# Fitting a minibinder to a bacterial HTH-type transcriptional regulator

The surface our binder covers is mostly helical, a stretch of leucines, alanines and aromatic side chains dotted with charged and polar groups. It belongs to a bacterial helix-turn-helix (HTH) type transcriptional regulator, and the sequence here may be just one domain of that protein.

Target: MSNSSRRAAAARLLKSAALFAALGDGTRLEIVAKLADGSQQSITQLTAGADVTRQAITKHLHVLETAGIVQSTKRGRETLFALQPRSLEEAQRALAAIAVQWDAALGRLKTFVEE

The binder is a 91-residue miniprotein that meets this surface mainly through its first helix.

Starting design: SREARRRRLQEKIVAYKQMIDIIFNKKQFAALNIVVTNLKLRELGPGEDPALERRLRRRLARVKQAFADYKEEIKETKEELAETQAALAAV

Predicted starting complex, target first:
Amino acid sequence: MSNSSRRAAAARLLKSAALFAALGDGTRLEIVAKLADGSQQSITQLTAGADVTRQAITKHLHVLETAGIVQSTKRGRETLFALQPRSLEEAQRALAAIAVQWDAALGRLKTFVEE
Amino acid sequence: SREARRRRLQEKIVAYKQMIDIIFNKKQFAALNIVVTNLKLRELGPGEDPALERRLRRRLARVKQAFADYKEEIKETKEELAETQAALAAV
């Protein structure tokens, strides 16, 4: 594998790792689920019915936005958030190529611990 | 021997930790698949493509079940890790 190919593979893995880290929190998954219908929602709307504070929702949205999972848009005095479907689909494709390796590695480890 | 048993337990501890990391990655991949499948279902208009809708709903059901199964598998593997750590401490 060429140096250029190794660098490209490393970059895709780092981007995917950031997406995984951002999705590794129960509250962030709930926010993503609320936005999965394609709606644009404000912090007030995302906080409604949540078990966490507005401040916590704001911090989680920042994490999701930095990871490229959501995008904000200003509409007058409000900021609306929506999912970035291309980033999620790109992560899905990149990780699908790796998922076969996870299955193989897990199988070997399970065999080892069952000795 | 005691040393051989200790070494075996230490190796199992490493393996269980690696398993937890891998299962966590699989859980997060399942979560991503849930989100993407829901997005595709929403883009599909009512009755636009019934065969595709059925395939997406079957996929959604499968990945939701996988996510739940991975959550439980992480819990079970952490319990095995804790038991192995306790066994090592008793050696």

Each candidate adds mutations to the best design so far, which we call the reference, and is compared with it. All structures and binding effects here are computed estimates that would take experiments to confirm. Mutations always refer to the binder.

## Candidate 1

Judged against the starting design, Y16N, M19Q and F29I confer much weaker predicted binding. Binder Y16 originally rests on target V113, M19 on target L106, L109, K110 and V113, and F29 on the target helix from Q92 to W102. The mutant cannot be placed reliably, so its contacts are unknown. Losing hydrophobic coverage is a plausible cause, though no single mutation can be blamed.

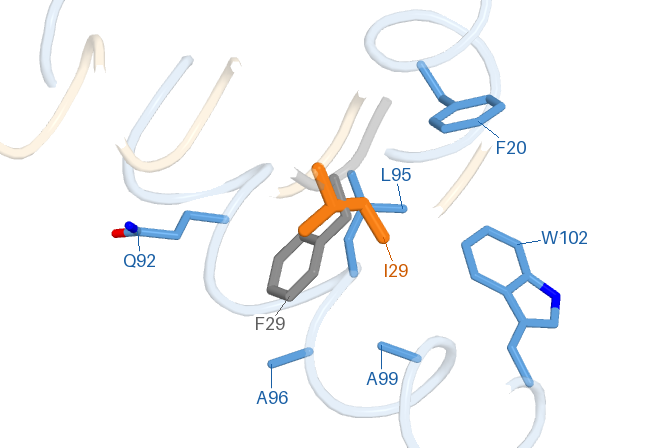
F29I near target Q92, L95 and W102, with the old side chain in gray, the new one in orange and target residues in blue. Here and below, any dashes link polar atoms that lie close in one sampled model; the text follows the consensus of the predictions, so the two can differ.

## Candidate 2

At first look, K12M with M19Q seems to hurt predicted binding badly. In the reference, binder K12 and M19 both touch target V113, while the mutant has no dependable binding position. M19Q is shared with the previous candidate, which suggests that a polar amide is a poor match for target L106 and L109.

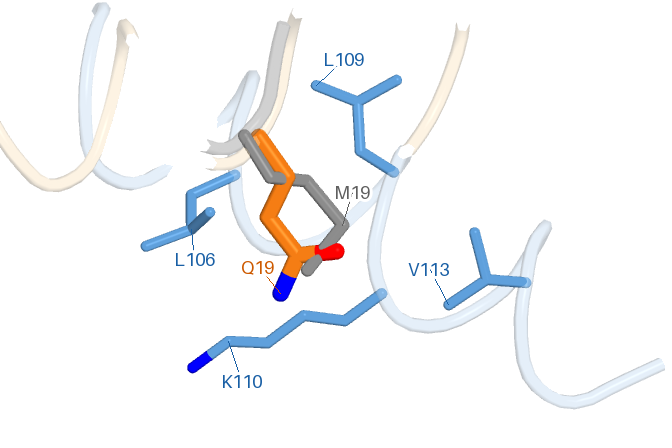
M19Q, laid onto the earlier design's pose, beside target L106, L109, K110 and V113.

## Candidate 3

For R42H and E73N, predicted affinity goes up, and this becomes the reference. Binder H42 keeps the arginine's hydrogen bond to the backbone of target D37 but leaves target G38. On the binder's second helix, N73 gives up a salt bridge to target K110. Elsewhere, binder N25 gains contact with target F20, while binder Q28 loses its hydrogen bond to that residue's backbone. These contacts do not readily explain the gain.

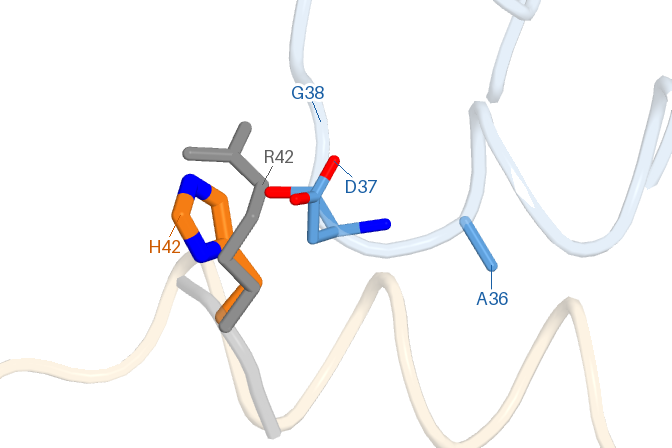
R42H beside target A36, D37 and G38.

## Candidate 4

Given E11G, N25E and L39E, we would expect weaker binding. Glycine leaves little contact with target F112, although binder E25 adds a hydrogen bond to target W102. Binder E39 loses the leucine's contacts with target A36 and L83 and brings a negative charge near target E89. Repulsion and lost packing may outweigh the new bond.

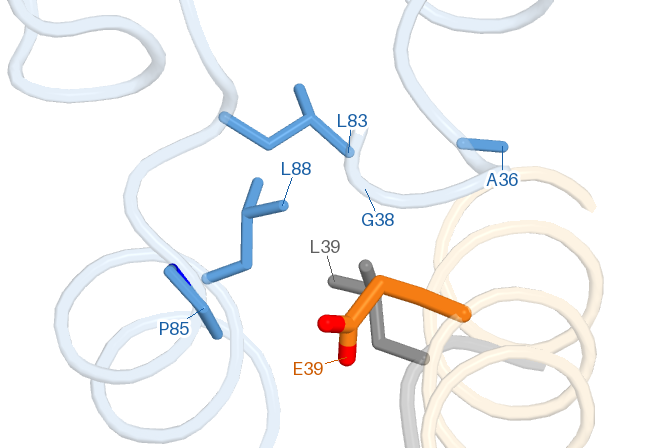
L39E near target A36, L83 and P85.

## Candidate 5

Compared with the reference, E11L and I23F confer essentially no change in predicted binding, and neither is kept. Binder L11 lies against target F112 as the glutamate does, and F23 takes over the isoleucine's contact with target L106. Both new side chains reach the same partners as before, which may be why little changes.

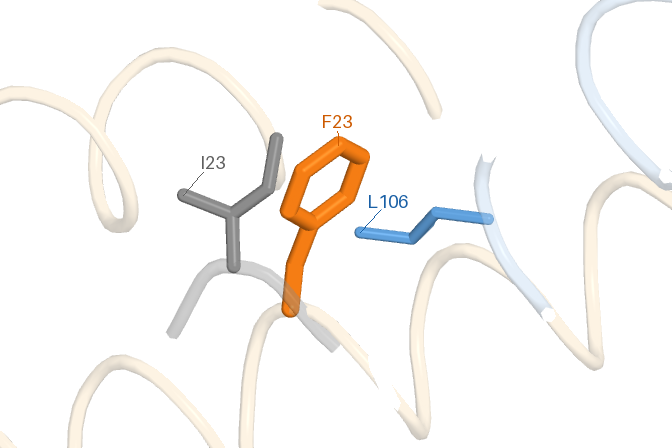
I23F beside target L106.

## Candidate 6

Q28L, F29L and L39Q appear to help modelled binding, and all three enter the reference. Binder Q28 touches target F20 and hydrogen-bonds to the backbone of target L23. Leucine trades that bond for a place among target F20, L23, L29 and L95, a hydrophobic cluster that suits its chemistry. Binder F24 and K27 also gain contact with target L29.

The other mutations shed contacts: binder L29 leaves target Q92 and A99, and binder Q39 retains only target P85. That makes Q28L an attractive explanation, but it is not tested alone.

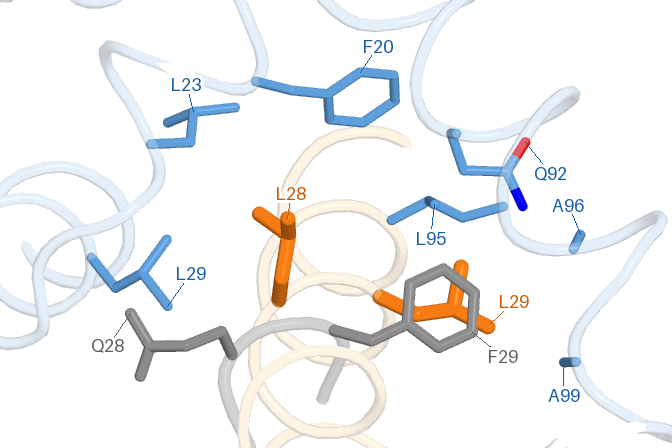
F29L and Q28L among target F20, L23, L29, L95 and A96.

## Candidate 7

With L28N, L32F and N38R, predicted affinity drops sharply. Binder N28 withdraws from the hydrophobic cluster and only grazes target L29, while binder R38 loses the asparagine's hydrogen bond to the backbone of target A36. Binder F32 newly reaches target L95, apparently too little compensation for a loosened center.

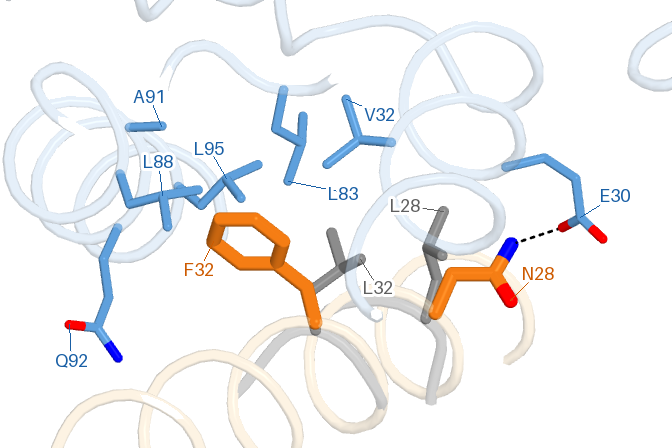
L32F and L28N near target L88, Q92 and L95, with the old binder laid onto the new pose.

## Candidate 8

Given M19D and L28W, binding is expected to be greatly diminished. In the reference, binder M19 lies against target L106 and L109, and binder L28 sits in the cluster around target F20. No trustworthy arrangement emerges for the mutant. A charge at the first hydrophobic site or a bulky ring at the second could each be responsible.

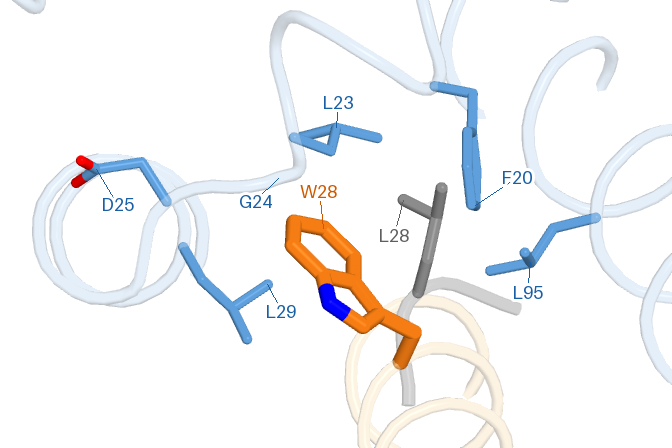
L28W among target F20, L23, L29 and L95.

## Candidate 9

Set against the reference, Q39T and K71E give far weaker computed binding. Binder Q39 rests on target P85, whereas threonine only brushes target A36. K71E removes a salt bridge to target E30, and binder K27 and F67 lose their contacts with E30 too. Offering an acid to an acidic residue is a likely problem, though threonine, a poor helix former, may contribute.

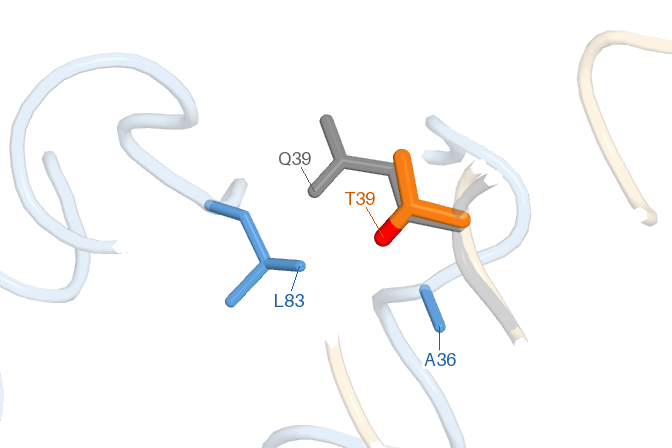
Q39T near target A36 and L83, with the old binder laid onto the new pose.

## Candidate 10

A quick read of K12E and A31F is that they hurt predicted binding. Binder E12 keeps only a glancing version of the lysine's contact with target V113. Binder F31 reaches target L29 and V32, where alanine hardly makes contact, but binder F24 loses target G24 and D25. The added ring may gain its place at a neighbor's expense.

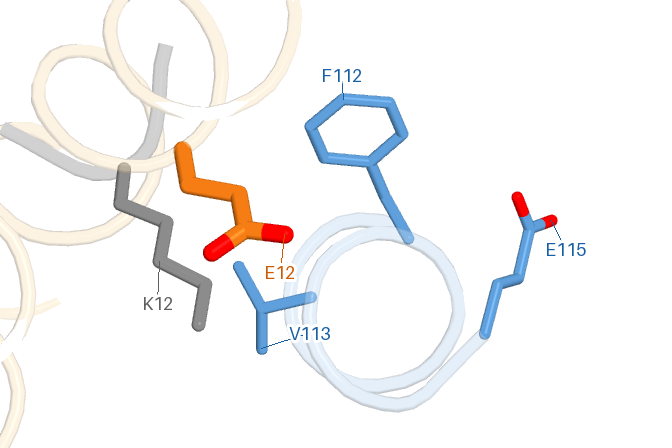
K12E near target F112, V113 and E115.

## Candidate 11

For K27W and V36R, the affinity prediction points up, and the pair is carried forward. Binder W27 gives up the lysine's salt bridge to target E30, stays on target L29 and adds target G26. Glycine leaves the backbone exposed, which may offer a good resting place for a flat ring. Binder R36 touches target Q92 just as valine does, and the two contributions cannot be separated.

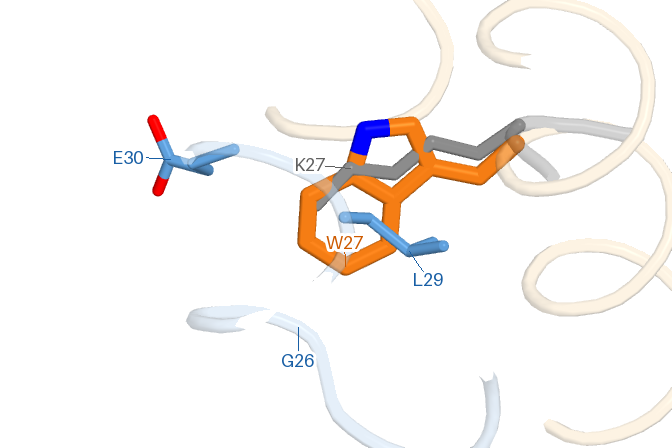
K27W beside target G26, L29 and E30.

## Candidate 12

With E11F and Q18M, we would expect binding to be about unaltered, so the reference stays. Binder position 11 still touches target F112, and position 18 still touches target L109. As with E11L, making position 11 more hydrophobic brings no evident benefit.

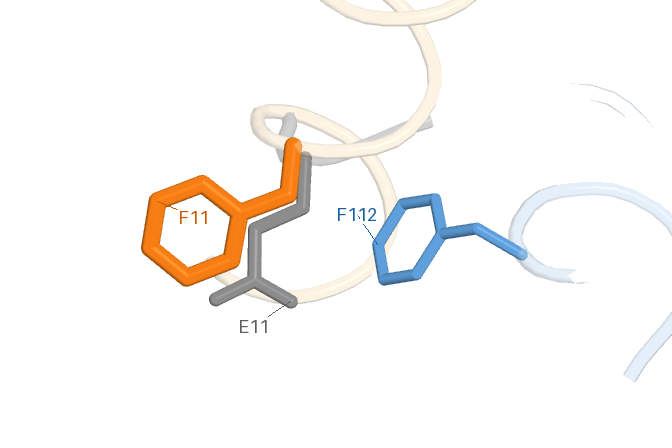
E11F beside target F112.

## Candidate 13

Judged against the reference, F24W, R36W and F67Y confer diminished predicted binding. Binder F24 spans target L23, G24, D25 and L29, but tryptophan keeps only G24. Binder W36 scarcely reaches the arginine's partner, target Q92, and binder Y67 holds target A33 while losing L29 and E30. All three side chains grow yet touch less, suggesting a poorer fit of shape.

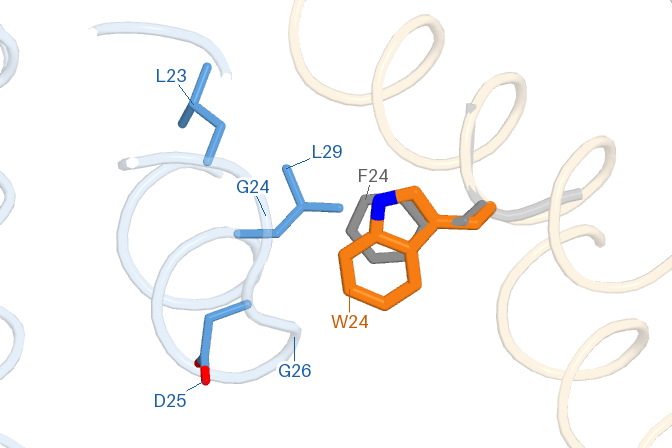
F24W near target L23, G24, D25 and L29.

## Candidate 14

Y16W, L32W and N38V look very damaging to modelled binding. Binder W16 stays on target V113, but W32 loses the leucine's contact with target A91. Valine at binder position 38 has no amide to hydrogen-bond with the backbone of target A36. Binder V35 and R36 also lose contacts, perhaps because the large ring at 32 keeps the helix from seating closely.

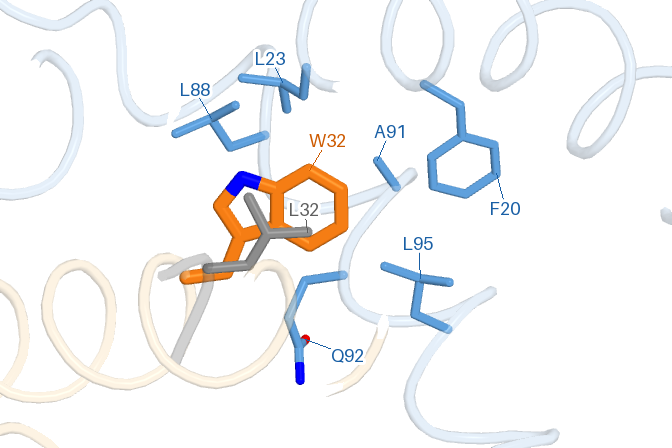
L32W among target L88, A91, Q92 and L95.

## Candidate 15

Predicted affinity goes down with I22W, L32M and Q39K. Binder W22 adds target L109 to the isoleucine's partners, and binder K39 turns a hydrogen bond with target E89 into a salt bridge. Binder M32 exchanges target L88 for L95. Much of this looks favorable, so the contacts leave the decline unexplained.

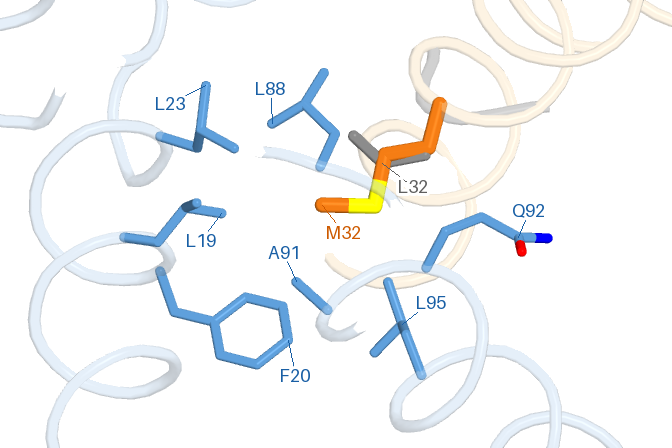
L32M near target L88, A91, Q92 and L95.

## Candidate 16

Given V35W and K71H, the expectation is weaker binding. Binder W35 keeps the valine's contacts with target A36, L83, P85 and L88 and adds E89, but binder Q39 comes off target P85. Binder H71, usually uncharged at neutral pH, loses the salt bridge to target E30. Either crowding or the missing charge pair could account for the result.

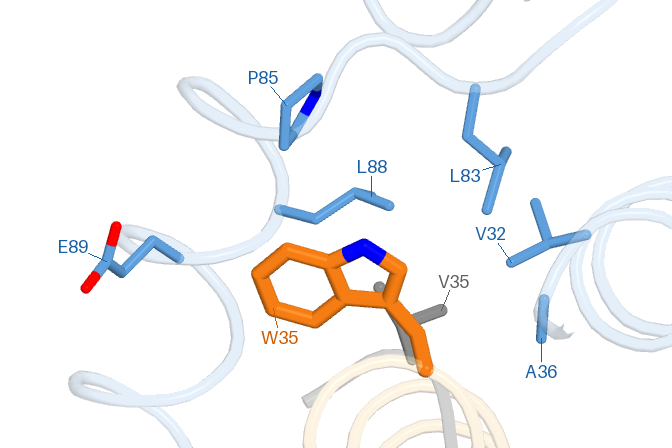
V35W among target A36, L83, P85, L88 and E89.

## Candidate 17

Relative to the reference, F24V, L32M and I34K confer much poorer predicted binding. The small binder V24 retains target L29 but loses target L23, G24 and D25. Binder M32 adds target L95, and K34 still meets target A36. With binder W27 also leaving target G26, reduced coverage around the target's D25 loop is a reasonable suspect.

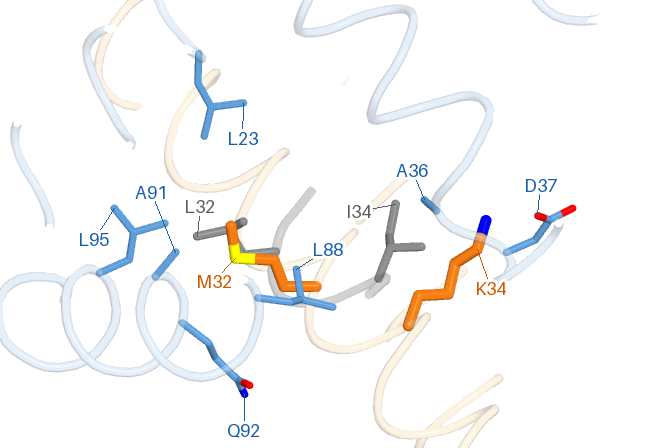
L32M and I34K near target A36, L88, Q92 and L95.

## Candidate 18

M19I and N25L seem neutral for predicted binding and are not kept. Binder I19 reproduces the methionine's contacts with target L106, L109, K110 and V113, and binder L25 remains on target W102. Taken with the glutamine and aspartate variants, this suggests that position 19 needs hydrophobic character more than methionine specifically.

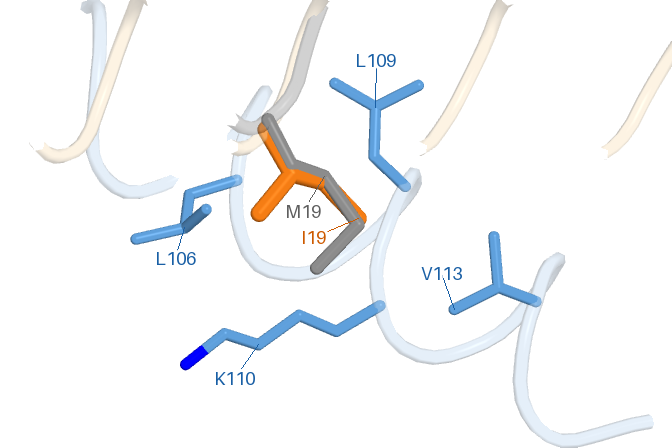
M19I beside target L106, L109, K110 and V113.

## Candidate 19

For Y16R, L32F and N38V, computed affinity falls. Binder R16 stays against target V113, and F32 adds target L23 and L95 to the leucine's partners. However, binder V38 again lacks the hydrogen bond to target A36, and binder I34 and R36 lose target A36 and Q92, respectively. Extra contact at one position apparently fails to offset losses along the helix.

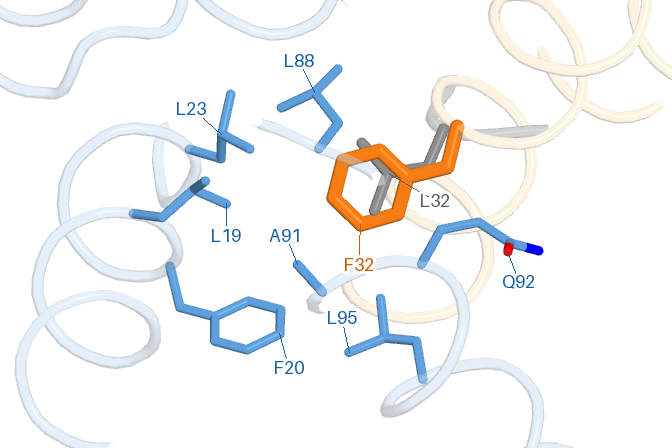
L32F among target L23, L88, A91, Q92 and L95.

## The final design

The best design is candidate 11, whose predicted binding is far better than that of the start, with a confidently modelled interface. It carries K27W, Q28L, F29L, V36R, L39Q, R42H and E73N.

Final design: SREARRRRLQEKIVAYKQMIDIIFNKWLLAALNIVRTNQKLHELGPGEDPALERRLRRRLARVKQAFADYKENIKETKEELAETQAALAAV

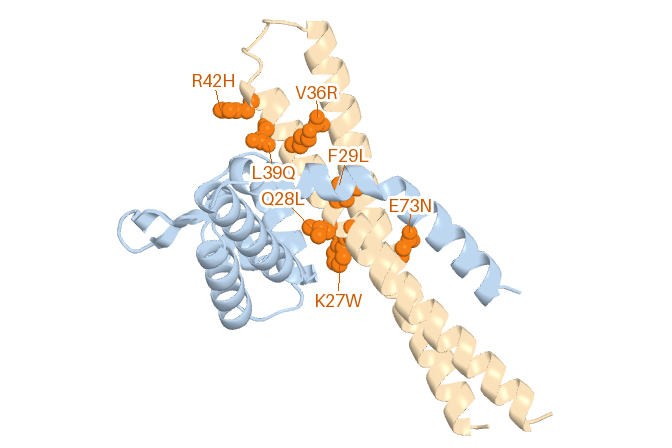
The final complex, with the target in pale blue, the binder in pale orange and side chains that differ from the start as orange spheres.

## What this target wants from a binder

The predictions favor a long helix with well-fitted hydrophobic side chains. Since mutations always arrive in groups, each preference is an inference. Binder position 19 suits methionine or isoleucine against target L106, L109 and V113. Position 28 suits leucine among target F20, L23, L29 and L95. Phenylalanine at binder position 24 and tryptophan at 27 cover the target from L23 to L29. Leucine at 32 and valine at 35 fit around target L88, and every candidate replacing either fares worse.

Polar contacts flank this core. The favored design has asparagine at binder position 38 for the backbone of target A36, glutamine at 39 for target E89, and lysines at 26 and 71 for target D103 and E30. Binder positions 11, 18, 23 and 25 accept hydrophobic substitutions without clear gain.

The predictions argue against polar or charged residues at binder positions 19 and 28, acids facing target E30 or E89, and extra bulk where a smaller side chain already fits.